Researcher: A phenylalanine lies among polar side chains on the helical face of our target, an ESAT-6-like protein from Thermomonosporaceae. The binder is a nanobody, and both chains are numbered sequentially as shown.

Target: MSYSSMDFGAMQQAYATFQAKFTQMQSELDDLEKSVESKLAQWEDDAKNAYFDAKRQWEQSAQEIGRVLQQLGEVINFSSETGQSTVRTNVNLISG

Starting nanobody: EVQLVESGGGLVQAGGSLRLSCVASGIYSLPFTKAWYRQPPGNERDWVATIKPTRTTYADSVKGRFTVSRDNAKNTLYLQMNSLEPEDTATYYCWDFFFNIWGQGTLVTVSS

Folding the sequences together gives this model.
């Protein structure tokens, strides 16, 4: 059905856009971390500890987002491949 | 599901070079933080190198000899190992930070 094909394409495009923006955000945060950490020797111990606590929390949140992206991508892939993959898998099983 | 597959291991003489590959399979573009670890025979898994979007870091024991790079078009992470030493003998693993998954490993044996 043409609606199913258009919906699948739109979902893949939205996923790709989200992944690109997440990747860009990670690059910007990595640059920030690099800049801050190059100056940490000048900081008081309490400020160092607060920074690393905040960094740990941000890294945990990034891992959670990565897991959500994986789950979303699997749903998109399952929906697409279930239709096409079922046909191909059945042909392969019959042939093999 | 995202899977990591390492390859390129083998037997090499001391002083030689090898390049390991880690290919991510799945519909996702690779996130940017990945790492190489290694497990020497009979020992614990040791950190080798980490690649982040804008920087890489290396264990002191491999600095200057190993280089991490990536080819995003192929979803592939590389470990170029030069000036190999018998102490580099290990199973090498690729690790993905975001998915917290490991590959199956590829064995590198460095003979003297």
């Amino acid at each position: 059905m043409s609606y199913s094909s258009m919906d699948f394409g739109a979902m893949q495009q939205a996923y790709a856009t989200f992944q690109a923006k997440f990747t860009q955000m990670q690059s910007e945060l990595d640059d920030l971390e690099k800049s801050v950490e190059s100056k940490l020797a000048q900081w008081e111990d309490d400020a160092k500890n607060a920074y690393f606590d905040a960094k740990r929390q941000w890294e945990q949140s990034a891992q959670e987002i990565g897991r959500v992206l994986q789950q979303l991508g699997e749903v998109i892939n399952f929906s697409s491949e279930t239709g096409q993959s079922t046909v191909r898998t059945n042909v392969n099983l019959i042939s093999g | 599901e995202v899977q990591l597959v390492e390859s390129g291991g083998g037997l090499v003489q001391a002083g030689g070079s090898l390049r390991l590959s880690c290919v991510a399979s799945g519909i996702y573009s690779l996130p940017f933080t990945k790492a190489w670890y290694r497990q020497p025979p009979g020992n614990e898994r040791d950190w080798v190198a980490t690649i982040k979007p804008t920087r890489t870091t290396y264990a002191d024991s491999v600095k200057g000899r190993f280089t991490v790079s990536r080819d995003n078009a192929k979803n592939t992470l590389y470990l170029q190992m030069n000036s190999l030493e018998p102490e580099d003998t290990a199973t090498y693993y690729c690790w993905d930070f975001f998915f917290n998954i490991w590959g199956q490993g590829t064995l590198v044996t460095v003979s003297s």

Modeller: That is target F22. The nanobody's CDR3 sits between it and the helix carrying target E59 to Q70, while CDR2 faces the acidic patch around target D30. Every structure and outcome here is a computed prediction of the interface, not a measurement.

Researcher: The first round is F98Y+F99P in CDR3. What do those phenylalanines touch?

Modeller: Binder F98 rests against target F22, Q26 and A62, and binder F99 against target G66 and Q70. The pair comes out behind in the prediction, with no reliable placement on the target. A buried hydroxyl or a proline-constrained loop could be responsible.

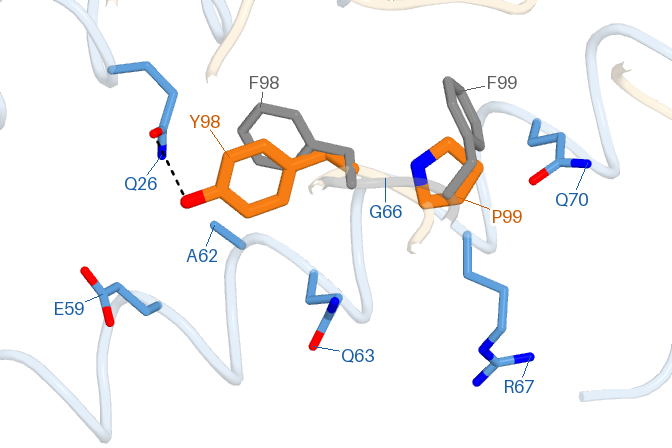
F98Y+F99P near target Q26, A62, G66 and Q70, with old side chains gray, new ones orange and target residues blue. Only one of the repeated predictions is pictured each time, with dashes for its possible hydrogen bonds; the text follows the consensus of the predictions, so the two can differ.

Researcher: What about F98I, replacing that same ring beside target F22, Q26 and A62?

Modeller: It is a predicted gain and becomes the incumbent. The isoleucine keeps target F22 and A62 and trades Q26 for G66. A compact, branched hydrocarbon probably fits this nonpolar spot better.

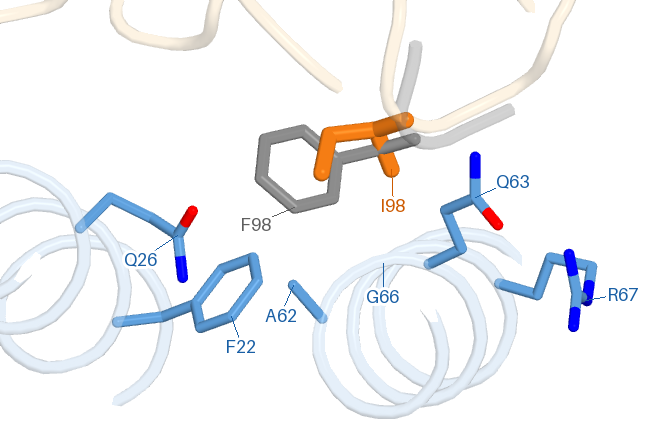
F98I with target F22, Q26, A62 and G66.

Researcher: And P53Y+F97D?

Modeller: Binder P53, in CDR2, lies against target Q26, S27 and D30. Binder F97 covers target E59 and Q63, and its backbone hydrogen-bonds to Q63. The predicted loss is large, and the pose becomes uncertain. Aspartate may be repelled by target E59, though the bulky tyrosine could also contribute.

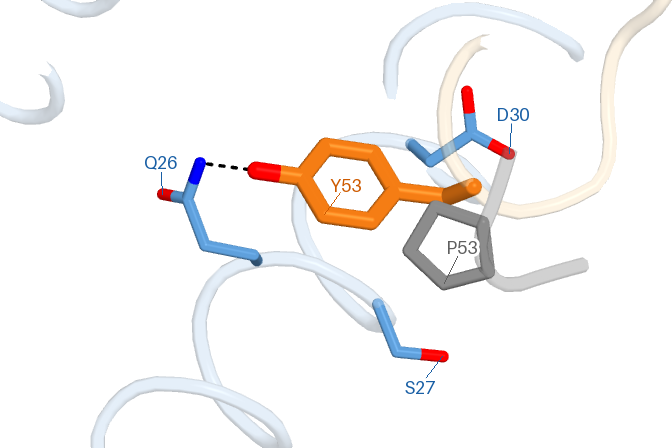
P53Y beside target Q26, S27 and D30.

Researcher: How does R55K+F99T fare?

Modeller: Binder R55 forms salt bridges with target D30 and E33 and leans on target K34, while binder F99 lies along target G66, R67 and Q70. Together the mutations are expected to hurt badly, and no dependable pose emerges. Both shorten a contacting side chain, so either might matter.

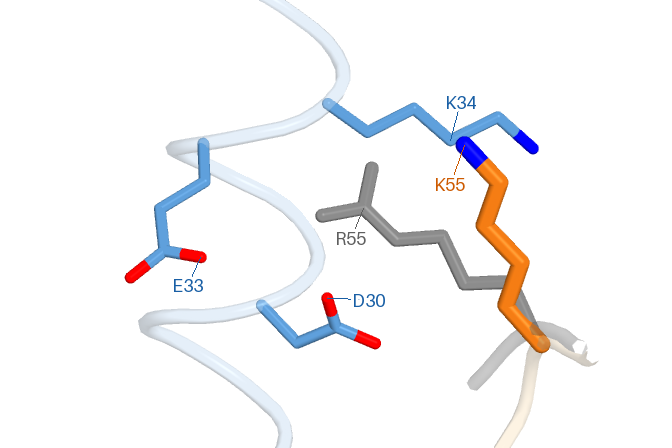
R55K overlaid on the earlier pose, with target D30, E33 and K34.

Researcher: Next is F97L+F99D.

Modeller: That removes the binder's rings over target E59 and Q63 and over G66, R67 and Q70. It is computed to be strongly unfavorable, leaving the binding mode unresolved. Any attraction between aspartate and target R67 apparently cannot replace the lost aromatic surface.

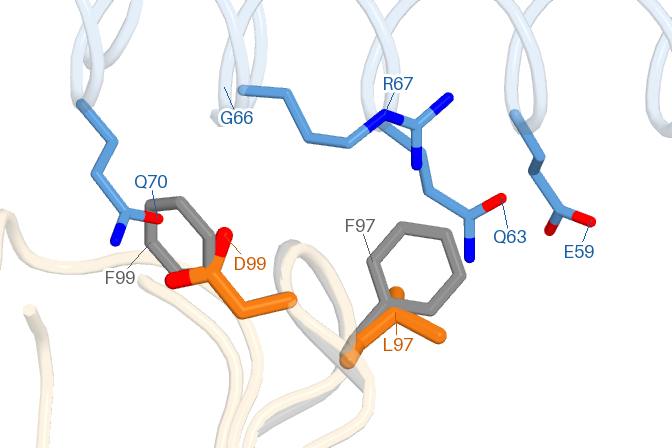
F97L+F99D overlaid on the earlier pose, with target E59, Q63, R67 and Q70.

Researcher: What if P53Y+F99T go in together?

Modeller: The binder gives up proline against target Q26, S27 and D30, and phenylalanine against G66, R67 and Q70. This falls behind in the prediction and has no trustworthy pose. Tyrosine may crowd the helix, or threonine cover too little, but neither mutation appears alone.

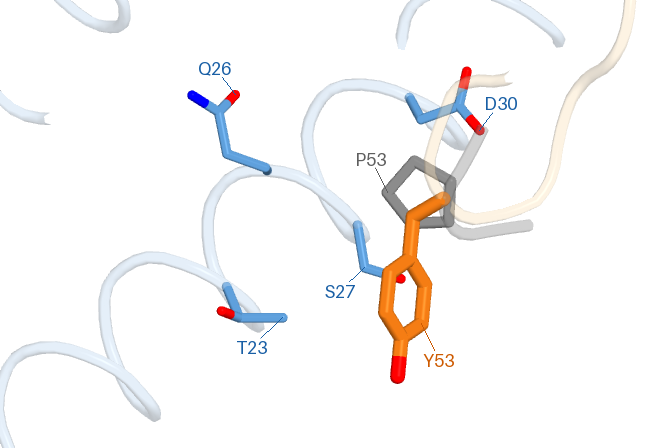
P53Y among target T23, Q26, S27 and D30.

Researcher: In CDR1, what does F32Q do?

Modeller: Binder F32 touches target F22, T23 and Q26. The prediction is essentially unchanged, so the incumbent stays. Glutamine loses target F22, keeps Q26 and hydrogen-bonds to T23, plausibly an even exchange of nonpolar for polar contact.

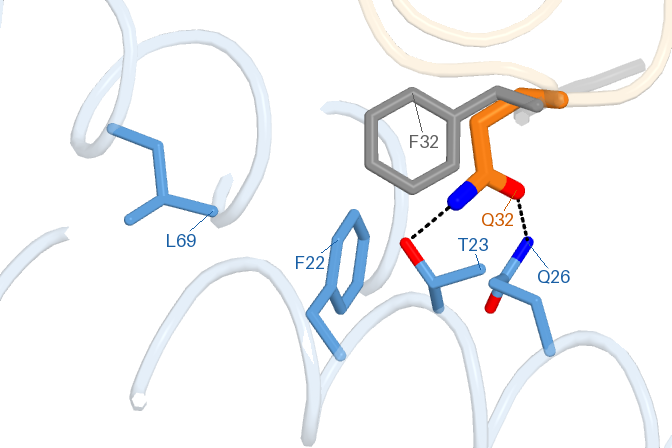
F32Q with target F22, T23 and Q26.

Researcher: And the same amide in CDR3, I98Q?

Modeller: Binder I98 nestles against target F22, A62 and G66. The mutant comes out far behind in the prediction and cannot be placed with confidence. Burying an amide there probably costs it water without supplying hydrogen-bond partners.

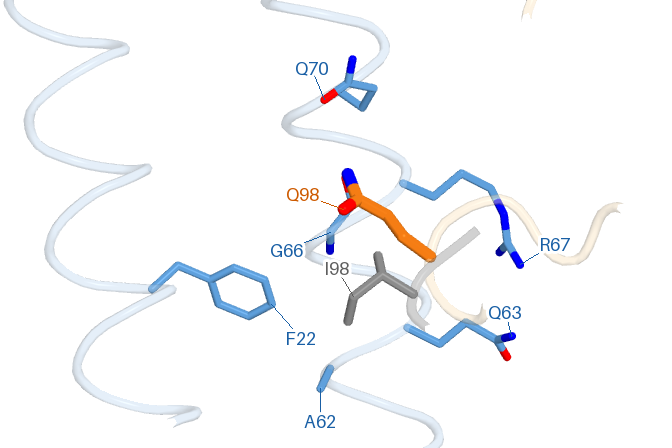
I98Q with target F22, A62 and G66.

Researcher: What happens with S29Q+F97Y?

Modeller: Binder S29 only grazes target Q19, whereas binder F97 has its contacts with target E59 and Q63. The combination is expected to hurt. Its pose is too uncertain to show whether the longer glutamine or the added hydroxyl is responsible.

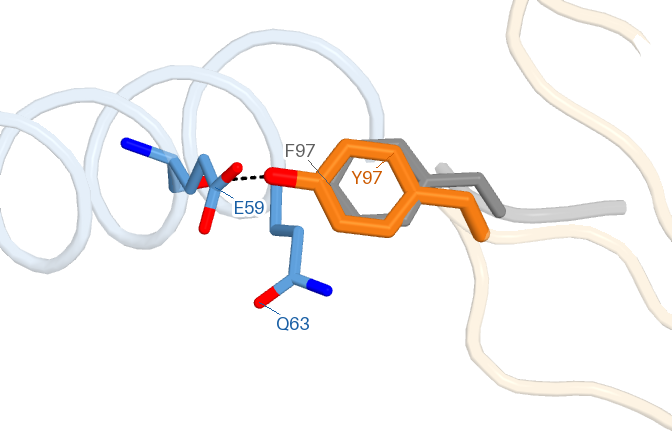
F97Y beside target E59 and Q63.

Researcher: And S29F+L30Q?

Modeller: Binder S29 has just that faint contact with target Q19, and binder L30 has no consistent partner. The pair comes out ahead in the prediction and is the new incumbent. Binder F29 reaches target Q19, F22, G66 and L69, while binder Q30 brushes target V91.

The pose shifts too. The backbones of binder G26 and Y28 gain hydrogen bonds to target Q70, and Y28's also to target Y15. Binder I27 leaves target N77, and binder F32 leaves target F22 and Q26. Filling a hydrophobic groove with the new ring is a likely explanation, but the two mutations are not separated.

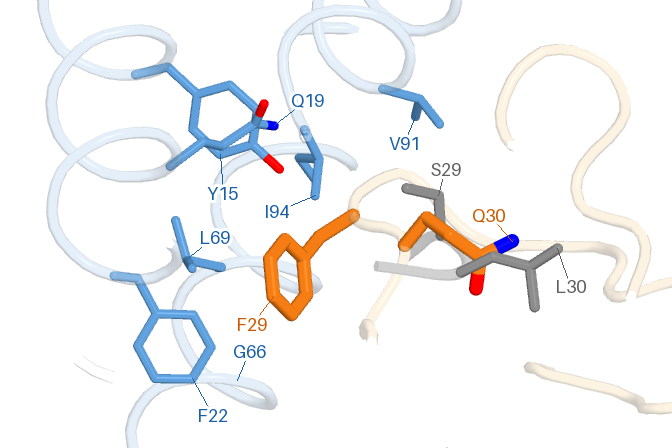
S29F+L30Q, with the old binder overlaid on the new pose, near target Q19, F22, L69 and V91.

Researcher: How about T54Y+I98Q?

Modeller: Binder T54 hydrogen-bonds to target D30 and D31, and binder I98 still sits on target F22, A62 and G66. This is a heavy predicted loss, with no settled pose. I98Q is already damaging alone, so we learn little about the tyrosine.

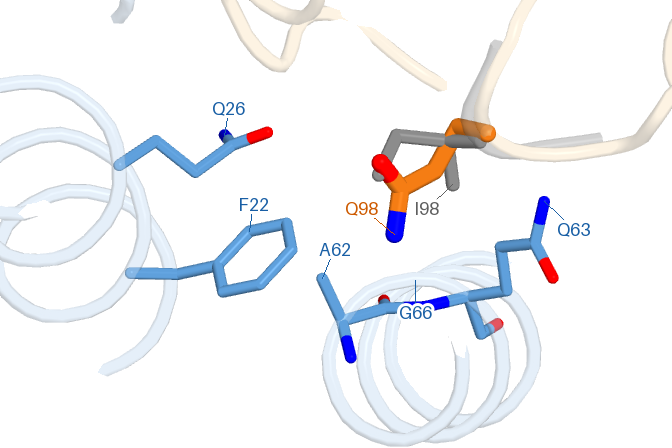
I98Q overlaid on the earlier pose, with target F22, A62 and G66.

Researcher: What does Y28Q change?

Modeller: Binder Y28 lies across target Q70, G73, E74 and N77, with backbone hydrogen bonds to Y15 and Q70. The mutation is computed to be favorable and is carried forward. Glutamine retains those backbone bonds and most of the packing, and now hydrogen-bonds to target N77. A flexible amide seems better matched to this polar stretch.

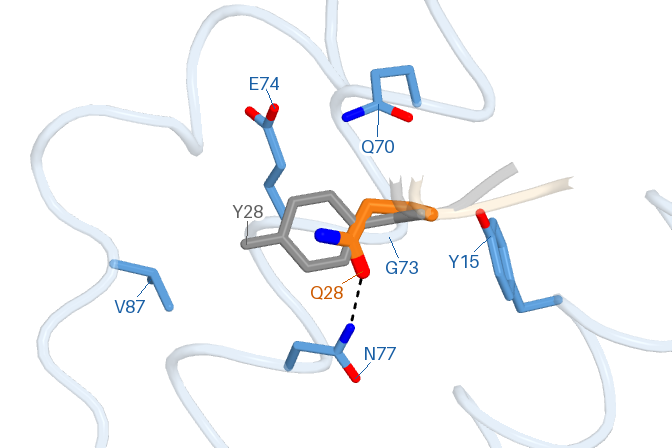
Y28Q with target Y15, Q70, E74 and N77.

Researcher: Now F97L by itself.

Modeller: The binder's ring spans target E59 and Q63, and replacing it is expected to hurt considerably. Leucine keeps target E59 and the backbone bond to Q63 but no longer lies against Q63. Binder G26 and Q28 also lose their backbone bonds, despite new contacts from binder F32 and F99. The broad ring may help seat the whole nanobody.

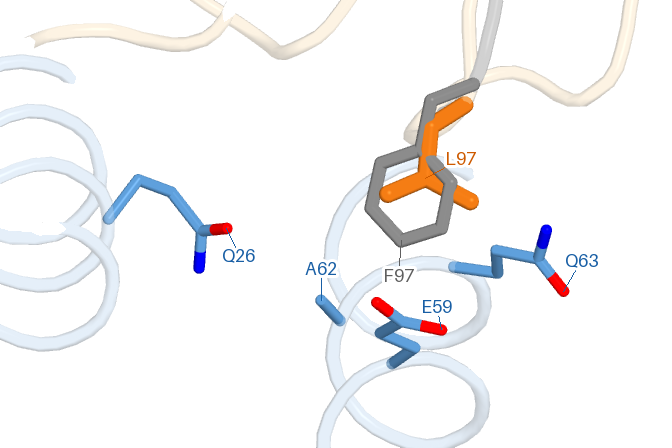
F97L with target E59, A62 and Q63.

Researcher: And Q28P?

Modeller: Binder Q28 bonds to target Y15, Q70 and N77 and touches G73 and E74. The mutant lands far behind in the prediction. Proline merely skims target Q19, binder V2 and G26 lose target Q70, and binder F29 loses target F22. With no backbone NH and a restricted geometry, proline probably disrupts a loop arrangement that both tyrosine and glutamine allow.

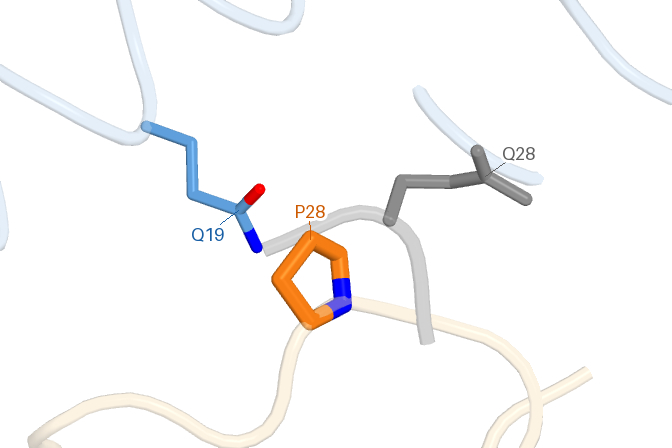
Q28P near target Q19, with the old binder overlaid on the new pose.

Researcher: What about R55K alone?

Modeller: Binder R55 pairs with target D30 and E33, hydrogen-bonds to D30's backbone and rests on target K34. Although the charge is conserved, the change is computed to be very unfavorable. Lysine pairs with target D30 and D31, loses E33 and sits near the like charge of target K34. Binder Q28 and T54 shed contacts too. Arginine's reach and forked tip probably bridge this patch in a way lysine cannot.

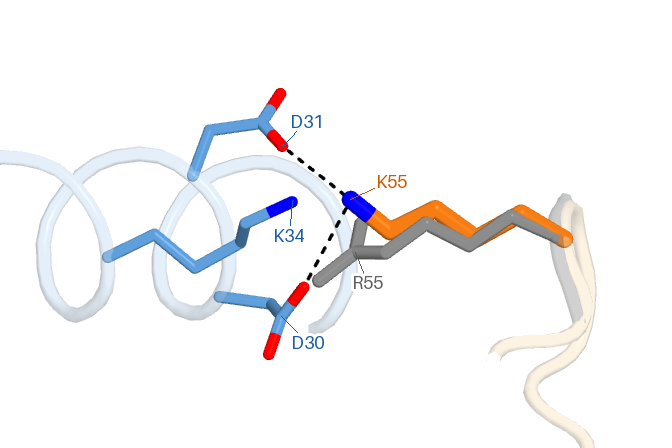
R55K with target D30, D31 and K34, the old binder overlaid on the new pose.

Researcher: And F32Q+K34M?

Modeller: Binder F32 now touches only target T23, and the binder's own K34 makes no lasting target contact. The pair is expected to help and takes over as the incumbent. Binder Q32 meets target T23 and Q26, while M34 stays off the interface. Binder Q28 gains a backbone bond to target Q19 and binder F99 regains target R67, though binder F29 loses target Q19 and binder T54 loses target S27. F32Q is neutral in the earlier setting, so the gain could reflect the shifted pose or an indirect effect of methionine. The contacts do not decide it.

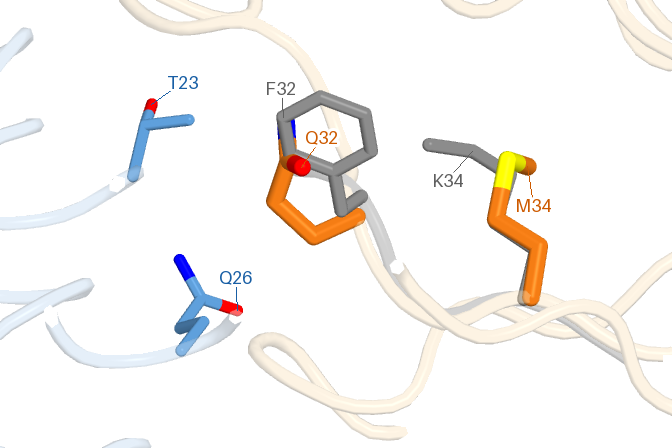
F32Q+K34M with target T23 and Q26.

Researcher: Which design is best overall?

Modeller: That one, carrying Y28Q+S29F+L30Q+F32Q+K34M+F98I. It comes out far ahead of the start in the prediction, with a confidently modelled interface.

Final nanobody: EVQLVESGGGLVQAGGSLRLSCVASGIQFQPQTMAWYRQPPGNERDWVATIKPTRTTYADSVKGRFTVSRDNAKNTLYLQMNSLEPEDTATYYCWDFIFNIWGQGTLVTVSS

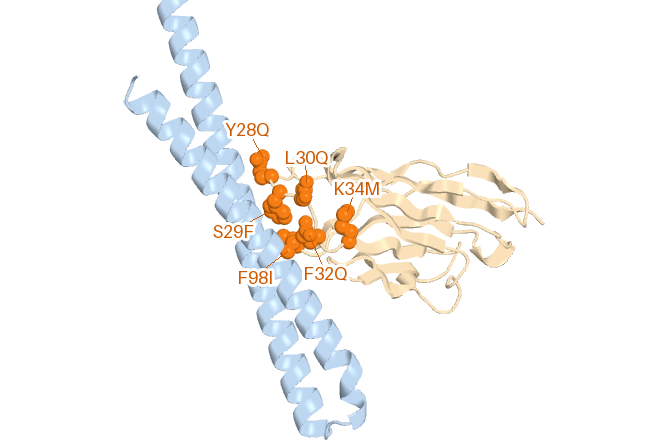
The final complex, with the target pale blue, the binder pale orange and side chains that differ from the start as orange spheres.

Researcher: So what does this target want from a binder?

Modeller: The predictions favor a hydrophobic center on target F22, A62, G66 and L69, supplied by isoleucine at binder 98 and phenylalanine at 29, the latter gaining only in company with L30Q. Beside it, they favor phenylalanine at binder 97 over target E59 and Q63. Binder F99 and P53 seem worth keeping, though they change only in losing pairs.

At the edges, the predictions favor polar partners: glutamine at binder 28 for target N77, with its backbone free to bond to Q70, and arginine at binder 55 for target D30, E33 and E37, supported by binder K52 and T54. Binder 32 accepts either a ring or an amide. They argue against glutamine at binder 98, proline at 28, leucine at 97 and lysine at 55, however conservative those last two look.